# Nanobody substitutions at the interface with a CinA molybdopterin binding motif

The target was the molybdopterin binding motif of CinA.

Target sequence: MPIIEQTLGKLLLEHKLTIGTVESATGGLTAARIISVPGASVYCMGGIIAYHNEIKMSLAGVNYATLLAYGAVSSQVAEQMATGGRKALGVDICLSDTGIAGPDGGTEDKPVGLYYIGLATPKGIWNRKFVFKGERNQTREAAVIASLEWVVEILSR

Starting nanobody, numbered sequentially from its first residue: QVQLQESGGGLVQAGGSLRLSCAASAALSLFSIVGWYRQAPGKERAAAAAALRSGRTDAADSVKGRFTISRDNAKNTVYLQMNSLKPEDTAVYYCAAQSDSDEDTNYWGQGTQVTVSS

This is the structural model for those sequences.
Amino acid sequence: MPIIEQTLGKLLLEHKLTIGTVESATGGLTAARIISVPGASVYCMGGIIAYHNEIKMSLAGVNYATLLAYGAVSSQVAEQMATGGRKALGVDICLSDTGIAGPDGGTEDKPVGLYYIGLATPKGIWNRKFVFKGERNQTREAAVIASLEWVVEILSR
Amino acid sequence: QVQLQESGGGLVQAGGSLRLSCAASAALSLFSIVGWYRQAPGKERAAAAAALRSGRTDAADSVKGRFTISRDNAKNTVYLQMNSLKPEDTAVYYCAAQSDSDEDTNYWGQGTQVTVSS
């Protein structure tokens, strides 16, 4: 079975598109997975680890009003991280994530394992919501895979 | 559980000033953002001003230059200095705070009424 990051790299090369990330709960694992493919410097420009809210604002352009209204783990913040990252990194495609990896935290409305993944492209801005099961690093890995799968899905149409 | 308590609202004539206070039951350093929202009659709640942990501040365009947010970490209190008040500033003002905790929790005060008469 092809490794998702290899499939992604092939598609990015074929479409002549660049990619970057703005990562919170995944902590840079998405960018690390992308660049694990030899030759990825052609299409992967890099990423921002926006772990604290202040970094989400200063480097990824997230609005303070959005953080105060919806919290950091929200569709709205995921979309702003992706939009701001696309601009800041100068890329065609930007993935973002914000989530509650656990084991502590979470509420009834925002359970442990809740992630929002953002995606910004020249065609628009979207988000996807997931509630992954598993331990802290398992949910972070699941979010990485879901992020890369989403871009592969879009580019395979 | 963190509590936020507003005070300092009231009636003021246009052109006047008010200073709102928001006392927090926890250290302000626990919050990445503290700020003020307002809700005018018949309108949705909208952001007015915020202060970041770093000391950076931001304000809505409609109040820039007139409203100044500040914080006193020793007293766990956030202030909103409101100058050159206009009737359109009439609203209930809510203190809000956002933490970076794994719970992703927003905190809201109960609100204080500000009424600006012509």

All structures and binding effects described here were computed, not measured, and they may be wrong.

## CDR3 and CDR2 opposite the Gly71–Val73 loop and Tyr64

The first design combined two CDR3 substitutions in the starting nanobody, alanine 96 to serine and aspartate 104 to arginine. Together they were predicted to weaken binding, so the starting nanobody remained the working design. Its Asp104 packed against Gly71, Ala72 and Val73 of the target, hydrogen-bonded to the backbone of Ala72 and Val73, and formed a salt bridge with the target's Lys110. Its Ala96 made only slight contact with the target's Leu68. Neither new side chain could be placed reliably in the model. Arginine carries the same charge as Lys110, so repulsion probably contributed, although the pair was not separated.

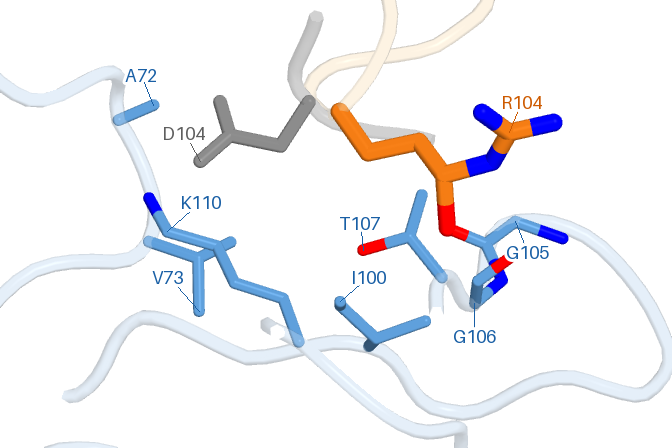
Binder aspartate 104 to arginine, with the old side chain in gray, the new one in orange, and target residues including Ala72, Val73 and Lys110 in blue. Dashes in these pictures mark polar contacts in a single prediction; only those that persist from model to model count as bonds in the text.

The next substitution was in CDR2, aspartate 58 to lysine. Against the target, this variant was predicted to perform better than the working design, and it took over that role. Both the old aspartate and the new lysine packed against the target's Tyr64, so the kind of contact did not change. One possible reason is size: aspartate is short, and the longer lysine can offer more surface to the tyrosine ring.

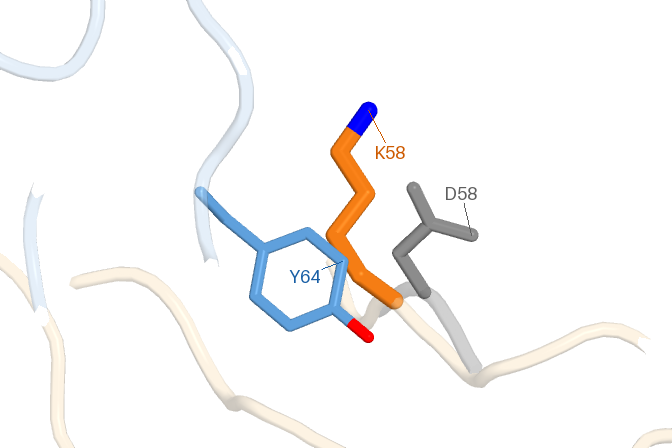
Binder aspartate 58 to lysine, beside the target's Tyr64.

Two CDR3 substitutions followed together, aspartate 100 to threonine and aspartate 104 to asparagine. Their combined predicted effect on binding was strongly unfavorable, and the working design was kept. Asp100 had only brushed the target's His52 and Asn53, and Thr100 held no steady contact. Asn104 still packed against Val73 and Lys110 of the target and hydrogen-bonded to the backbone of Val73, but the bond to Ala72 and the salt bridge were gone. The binder's Gln98 and Glu103 gained hydrogen bonds to the backbone of the target's Leu67 and Asn53, respectively, while Ser32 stopped packing against Asn53. Asparagine is close to aspartate in size but uncharged, so the lost charge is a likely part of the explanation.

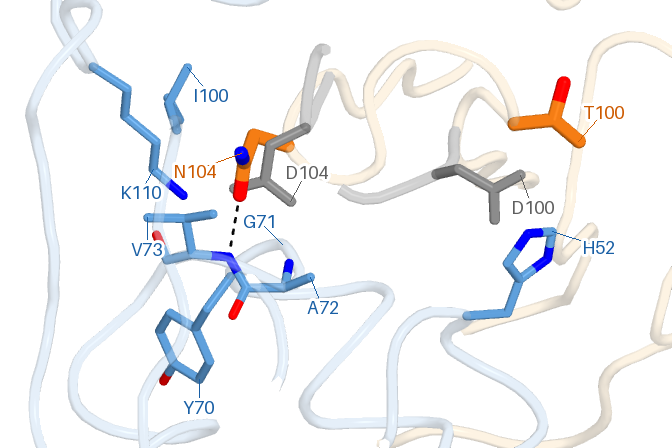
Binder aspartate 104 to asparagine and aspartate 100 to threonine, near target residues including His52, Val73 and Lys110.

Lysine 58 to tyrosine in CDR2 was then paired with aspartate 104 to tyrosine in CDR3. With both in place, the interaction was predicted to be undermined, and the working design did not change. Tyr58 packed against the target's Met57 as well as Tyr64. Tyr104 packed against Val73 and Ile100 of the target, but gave up the hydrogen bonds and the salt bridge of Asp104. Elsewhere, the binder's Ala96 and Trp108 gained packing on the target's Leu68 and Ala69, while Tyr37 and Ser54 each lost a hydrogen bond. An uncharged ring at 104 cannot replace the ionic contact with Lys110, which may outweigh the added packing.

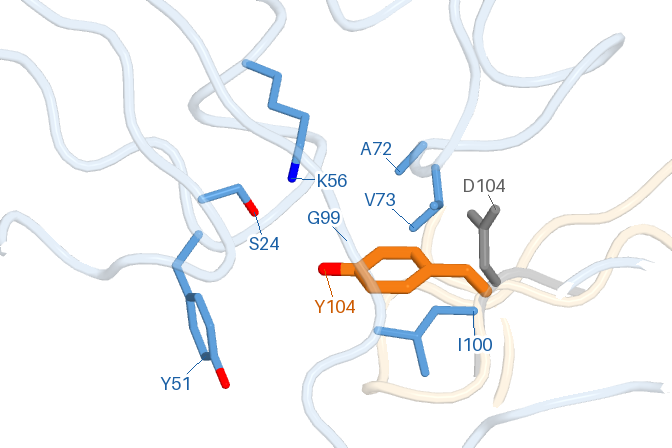
Binder aspartate 104 to tyrosine, near target residues including Val73 and Ile100.

Alanine 50 to valine in CDR2 was combined with glutamine 98 to histidine in CDR3. Relative to the working design, the pair was predicted to make the interaction with the target weaker, and it was not carried forward. Val50 packed against the target's Tyr64, as Ala50 had. His98 kept the packing on the target's Gly71 and added a hydrogen bond to Asn53. The binder also gained a salt bridge from Arg56 to the target's Glu54, and new contacts from Asp102 to the target's Asp104 and Gly106. These contacts do not explain the loss, nor do they show which substitution caused it.

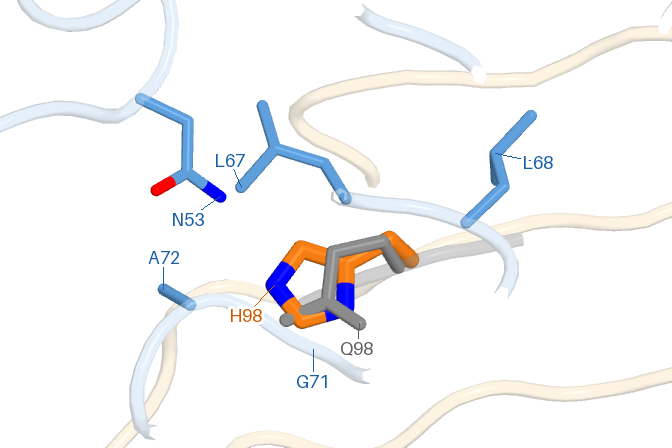
Binder glutamine 98 to histidine, near the target's Asn53, Leu67, Leu68, Gly71 and Ala72.

## CDR2 at Glu54 and Tyr64

Serine 54 to aspartate was predicted to have essentially no effect on binding, and the working design stayed as it was. Ser54 had hydrogen-bonded to the target's Glu54 through both its side chain and its backbone. Asp54 only packed against that glutamate, and the binder's Asp100 now sat close to it as well. In compensation, the binder's Arg53 formed a salt bridge with Glu54. Repulsion between acids and this new attraction may roughly have cancelled.

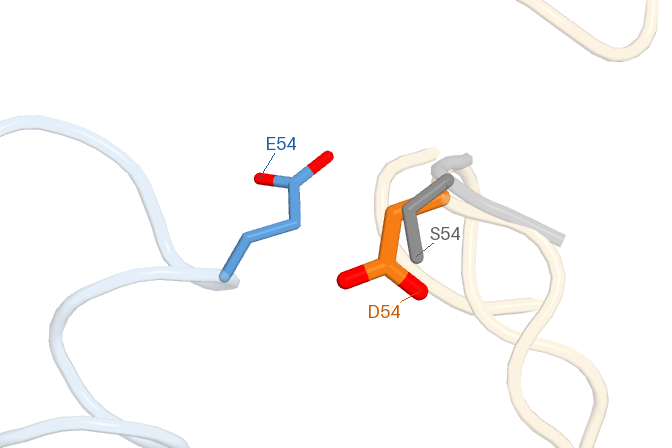
Binder serine 54 to aspartate, beside the target's Glu54.

Lysine 58 to tyrosine was then made alone. Against the target, this variant was predicted to perform on par with the working design, which was retained. Tyr58 again packed against the target's Met57 and Tyr64, where Lys58 had touched only Tyr64. The binder's Ala96 gained packing on Leu68, while the backbone hydrogen bond from Ser54 to Glu54 was lost. Lysine and tyrosine are both large enough to cover part of Tyr64, which may be why they were interchangeable. The result also suggests that tyrosine 104 accounted for most of the loss in the earlier pair.

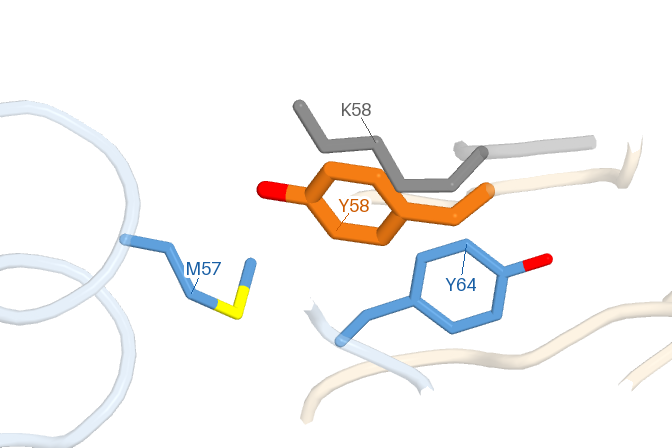
Binder lysine 58 to tyrosine, beside the target's Met57 and Tyr64.

## CDR3 at Leu68 and Gly106

Alanine 96 to valine and aspartate 102 to glutamate were introduced together. Their predicted effect on binding was favorable, and the pair entered the working design. Val96 packed against the target's Leu68, which Ala96 had only grazed. Residue 102 went from loose contacts to a backbone-to-backbone hydrogen bond with the target's Gly106, while the binder's Tyr37 lost its bond to the backbone of Ala69. The larger nonpolar side chain at 96 plausibly helped, but the two substitutions were not tested apart.

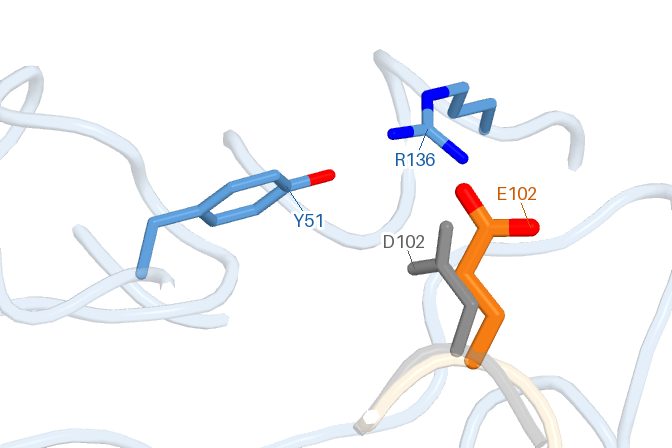
Binder aspartate 102 to glutamate, near the target's Tyr51 and Arg136.

## CDR1 at Asn53 and the Leu67–Leu68 helix

With isoleucine 33 to leucine, the interaction was predicted to be undisturbed, and the working design was kept. Both side chains packed against the target's Met57, Leu67 and Leu68. They are equal in size and similarly nonpolar, which fits the unchanged result.

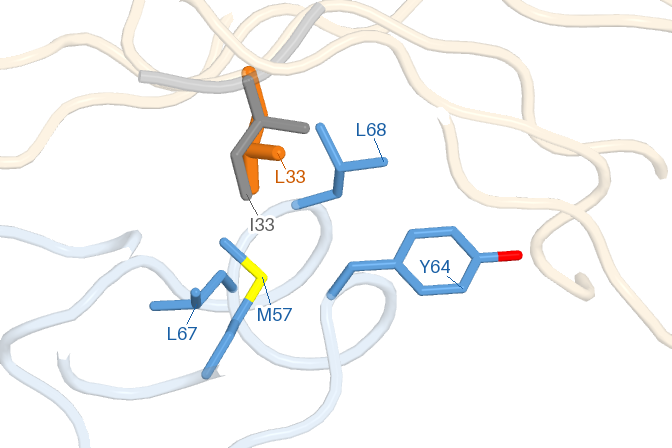
Binder isoleucine 33 to leucine, near the target's Met57, Tyr64, Leu67 and Leu68.

Relative to the working design, serine 32 to arginine was predicted to make the interaction much weaker, and it was dropped. Ser32 had hydrogen-bonded to the target's Asn53 and packed against it; Arg32 made only faint contact with Asn53 and Ala72. The binder's Gln98 picked up a hydrogen bond to Asn53, and Ile33 exchanged packing on Leu67 for packing on Tyr64. Arginine is probably too large to take the place of a small polar side chain here.

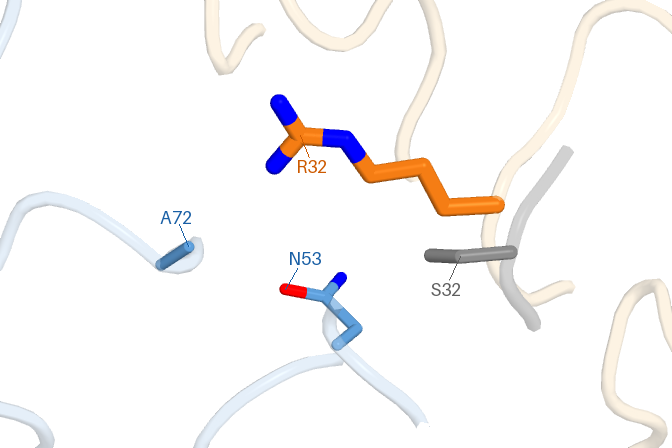
Binder serine 32 to arginine, near the target's Asn53 and Ala72.

## CDR3 position 98 and CDR1 position 33

Glutamine 98 to leucine was predicted to improve binding, and it was carried forward. Gln98 had touched several target residues loosely, from Asn53 to Ala72, without settling on any. Leu98 packed against the target's Leu67 and Gly71. A nonpolar side chain probably suits the leucine surface better than a polar one.

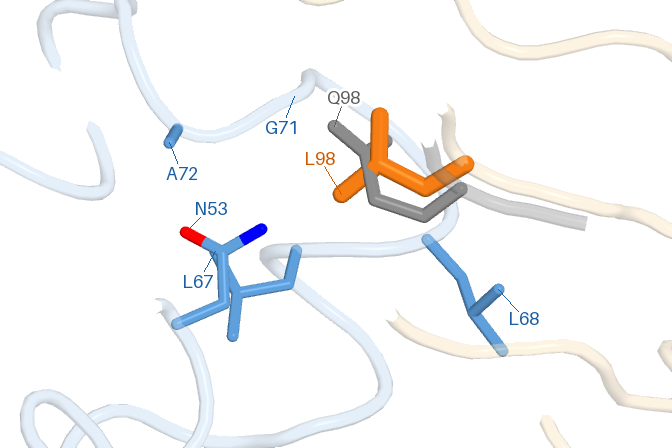
Binder glutamine 98 to leucine, near the target's Asn53, Leu67, Leu68, Gly71 and Ala72.

Against the target, the leucine 98 to phenylalanine variant was predicted to perform far worse than the working design, which kept its leucine. Phe98 packed against the target's Leu68, Gly71 and Ala72, but no longer against Leu67. The binder's Ser32 lost its packing on Asn53, and Ala60 lost a backbone hydrogen bond to Tyr64. The ring is nonpolar too, so its greater bulk is the likelier problem.

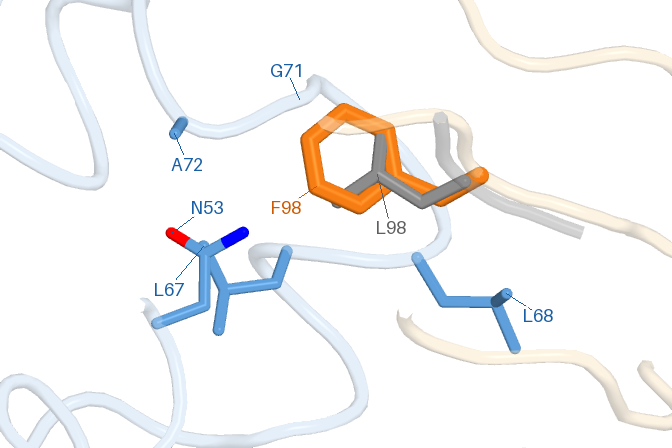
Binder leucine 98 to phenylalanine, near the target's Asn53, Leu67, Leu68, Gly71 and Ala72.

The predicted effect of isoleucine 33 to phenylalanine on binding was unfavorable, and the working design was left unchanged. Phe33 touched more of the target than Ile33 had, packing against Asn53, Met57, Tyr64, Leu67 and Leu68. The binder's Glu102 also gained a salt bridge with the target's Arg136, but Ser32 lost its packing on Asn53. The larger ring may have crowded that neighboring contact.

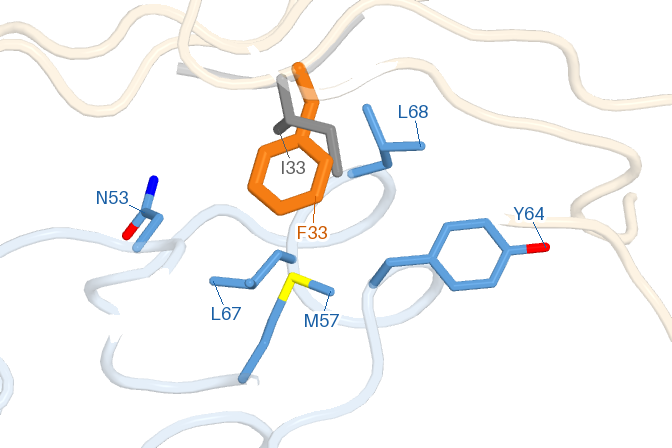
Binder isoleucine 33 to phenylalanine, near the target's Asn53, Met57, Tyr64, Leu67 and Leu68.

With leucine 98 to methionine, the interaction was predicted to be undermined, and leucine was retained. Met98 packed against the target's Gly71 but not Leu67. The binder's Asp100 gained hydrogen bonds to Asn53, and Ser54 gained one to Glu54, while the Ala60 bond to Tyr64 was lost. Methionine is also nonpolar, so the missing contact with Leu67 may matter more than polarity here.

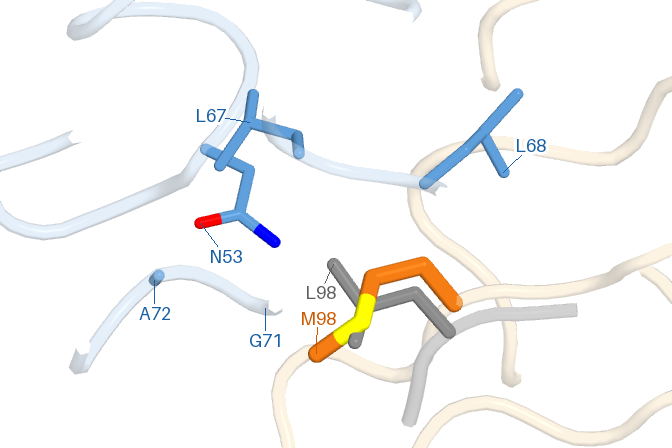
Binder leucine 98 to methionine, near the target's Asn53, Leu67, Leu68, Gly71 and Ala72.

## CDR2 position 54 and the CDR3 tip

Relative to the working design, serine 54 to threonine was predicted to make the interaction neither stronger nor weaker, and it was not adopted. Thr54 kept the hydrogen bond to the target's Glu54 and added packing against it. Both residues carry a hydroxyl group, which is consistent with the small change.

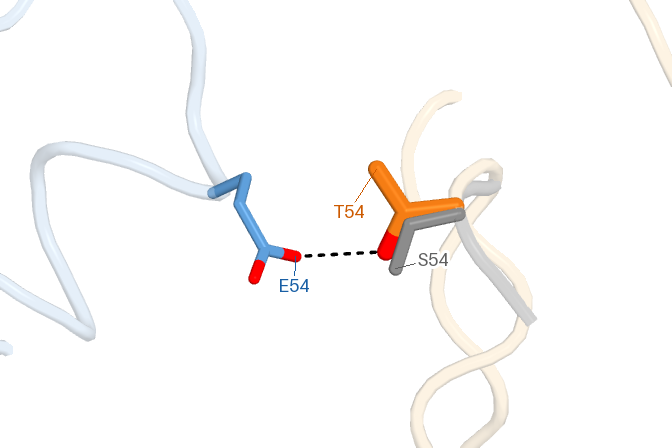
Binder serine 54 to threonine, beside the target's Glu54.

Serine 99 to threonine and glutamate 102 to glutamine, both in CDR3, were predicted to improve binding together, and the pair was carried forward. Thr99 made the same slight contact with the target's Asn53 as Ser99, and Gln102 kept the backbone-to-backbone hydrogen bond with Gly106. The contacts therefore do not explain the gain, and the two substitutions were not separated.

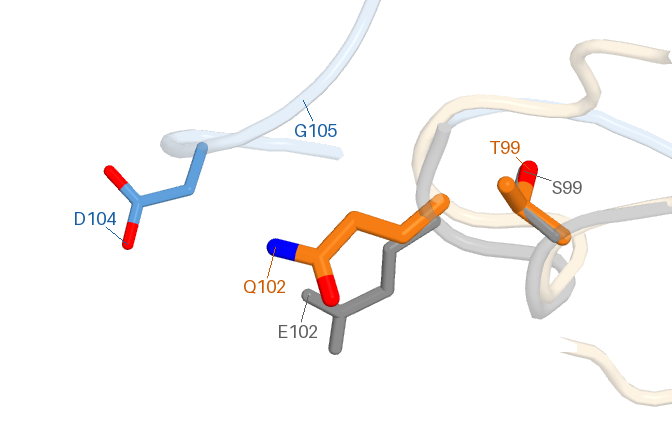
Binder glutamate 102 to glutamine and serine 99 to threonine, near the target's Asp104 and Gly105.

## The resulting interface and what the target favors

The last working design was the best overall and was predicted to bind far better than the starting nanobody. It differed at five positions: Lys58, Val96, Leu98, Thr99 and Gln102.

Final design: QVQLQESGGGLVQAGGSLRLSCAASAALSLFSIVGWYRQAPGKERAAAAAALRSGRTKAADSVKGRFTISRDNAKNTVYLQMNSLKPEDTAVYYCVALTDSQEDTNYWGQGTQVTVSS

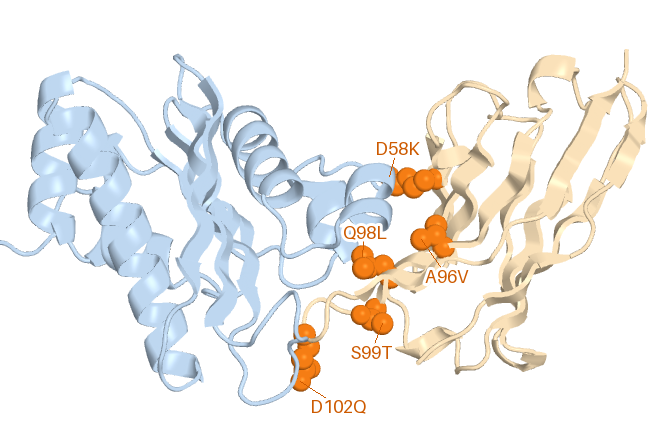
The whole final complex, with the target in pale blue, the binder in pale orange, and side chains that differ from the start as orange spheres.

The predictions favor an acidic side chain at binder position 104, where aspartate reached the target's Lys110 and the backbone of Ala72 and Val73. Arginine, asparagine and tyrosine all did worse there, though each was tested alongside another substitution.

Against the target's Leu67 and Leu68, the predictions favor nonpolar side chains of moderate size. Leucine was the best residue tried at 98, ahead of glutamine, methionine and phenylalanine. Isoleucine and leucine were equivalent at 33, while phenylalanine was worse. Valine at 96 probably helps, but its gain was shared with the change at 102.

Near the target's Asn53, the small polar Ser32 is worth keeping, and arginine should be avoided. Opposite Glu54, position 54 tolerated serine, threonine and aspartate. Beside Tyr64, lysine or tyrosine at 58 was favored over aspartate. At 102, the backbone contact with Gly106 persisted with either glutamate or glutamine, so the value of the side chain itself remains unclear.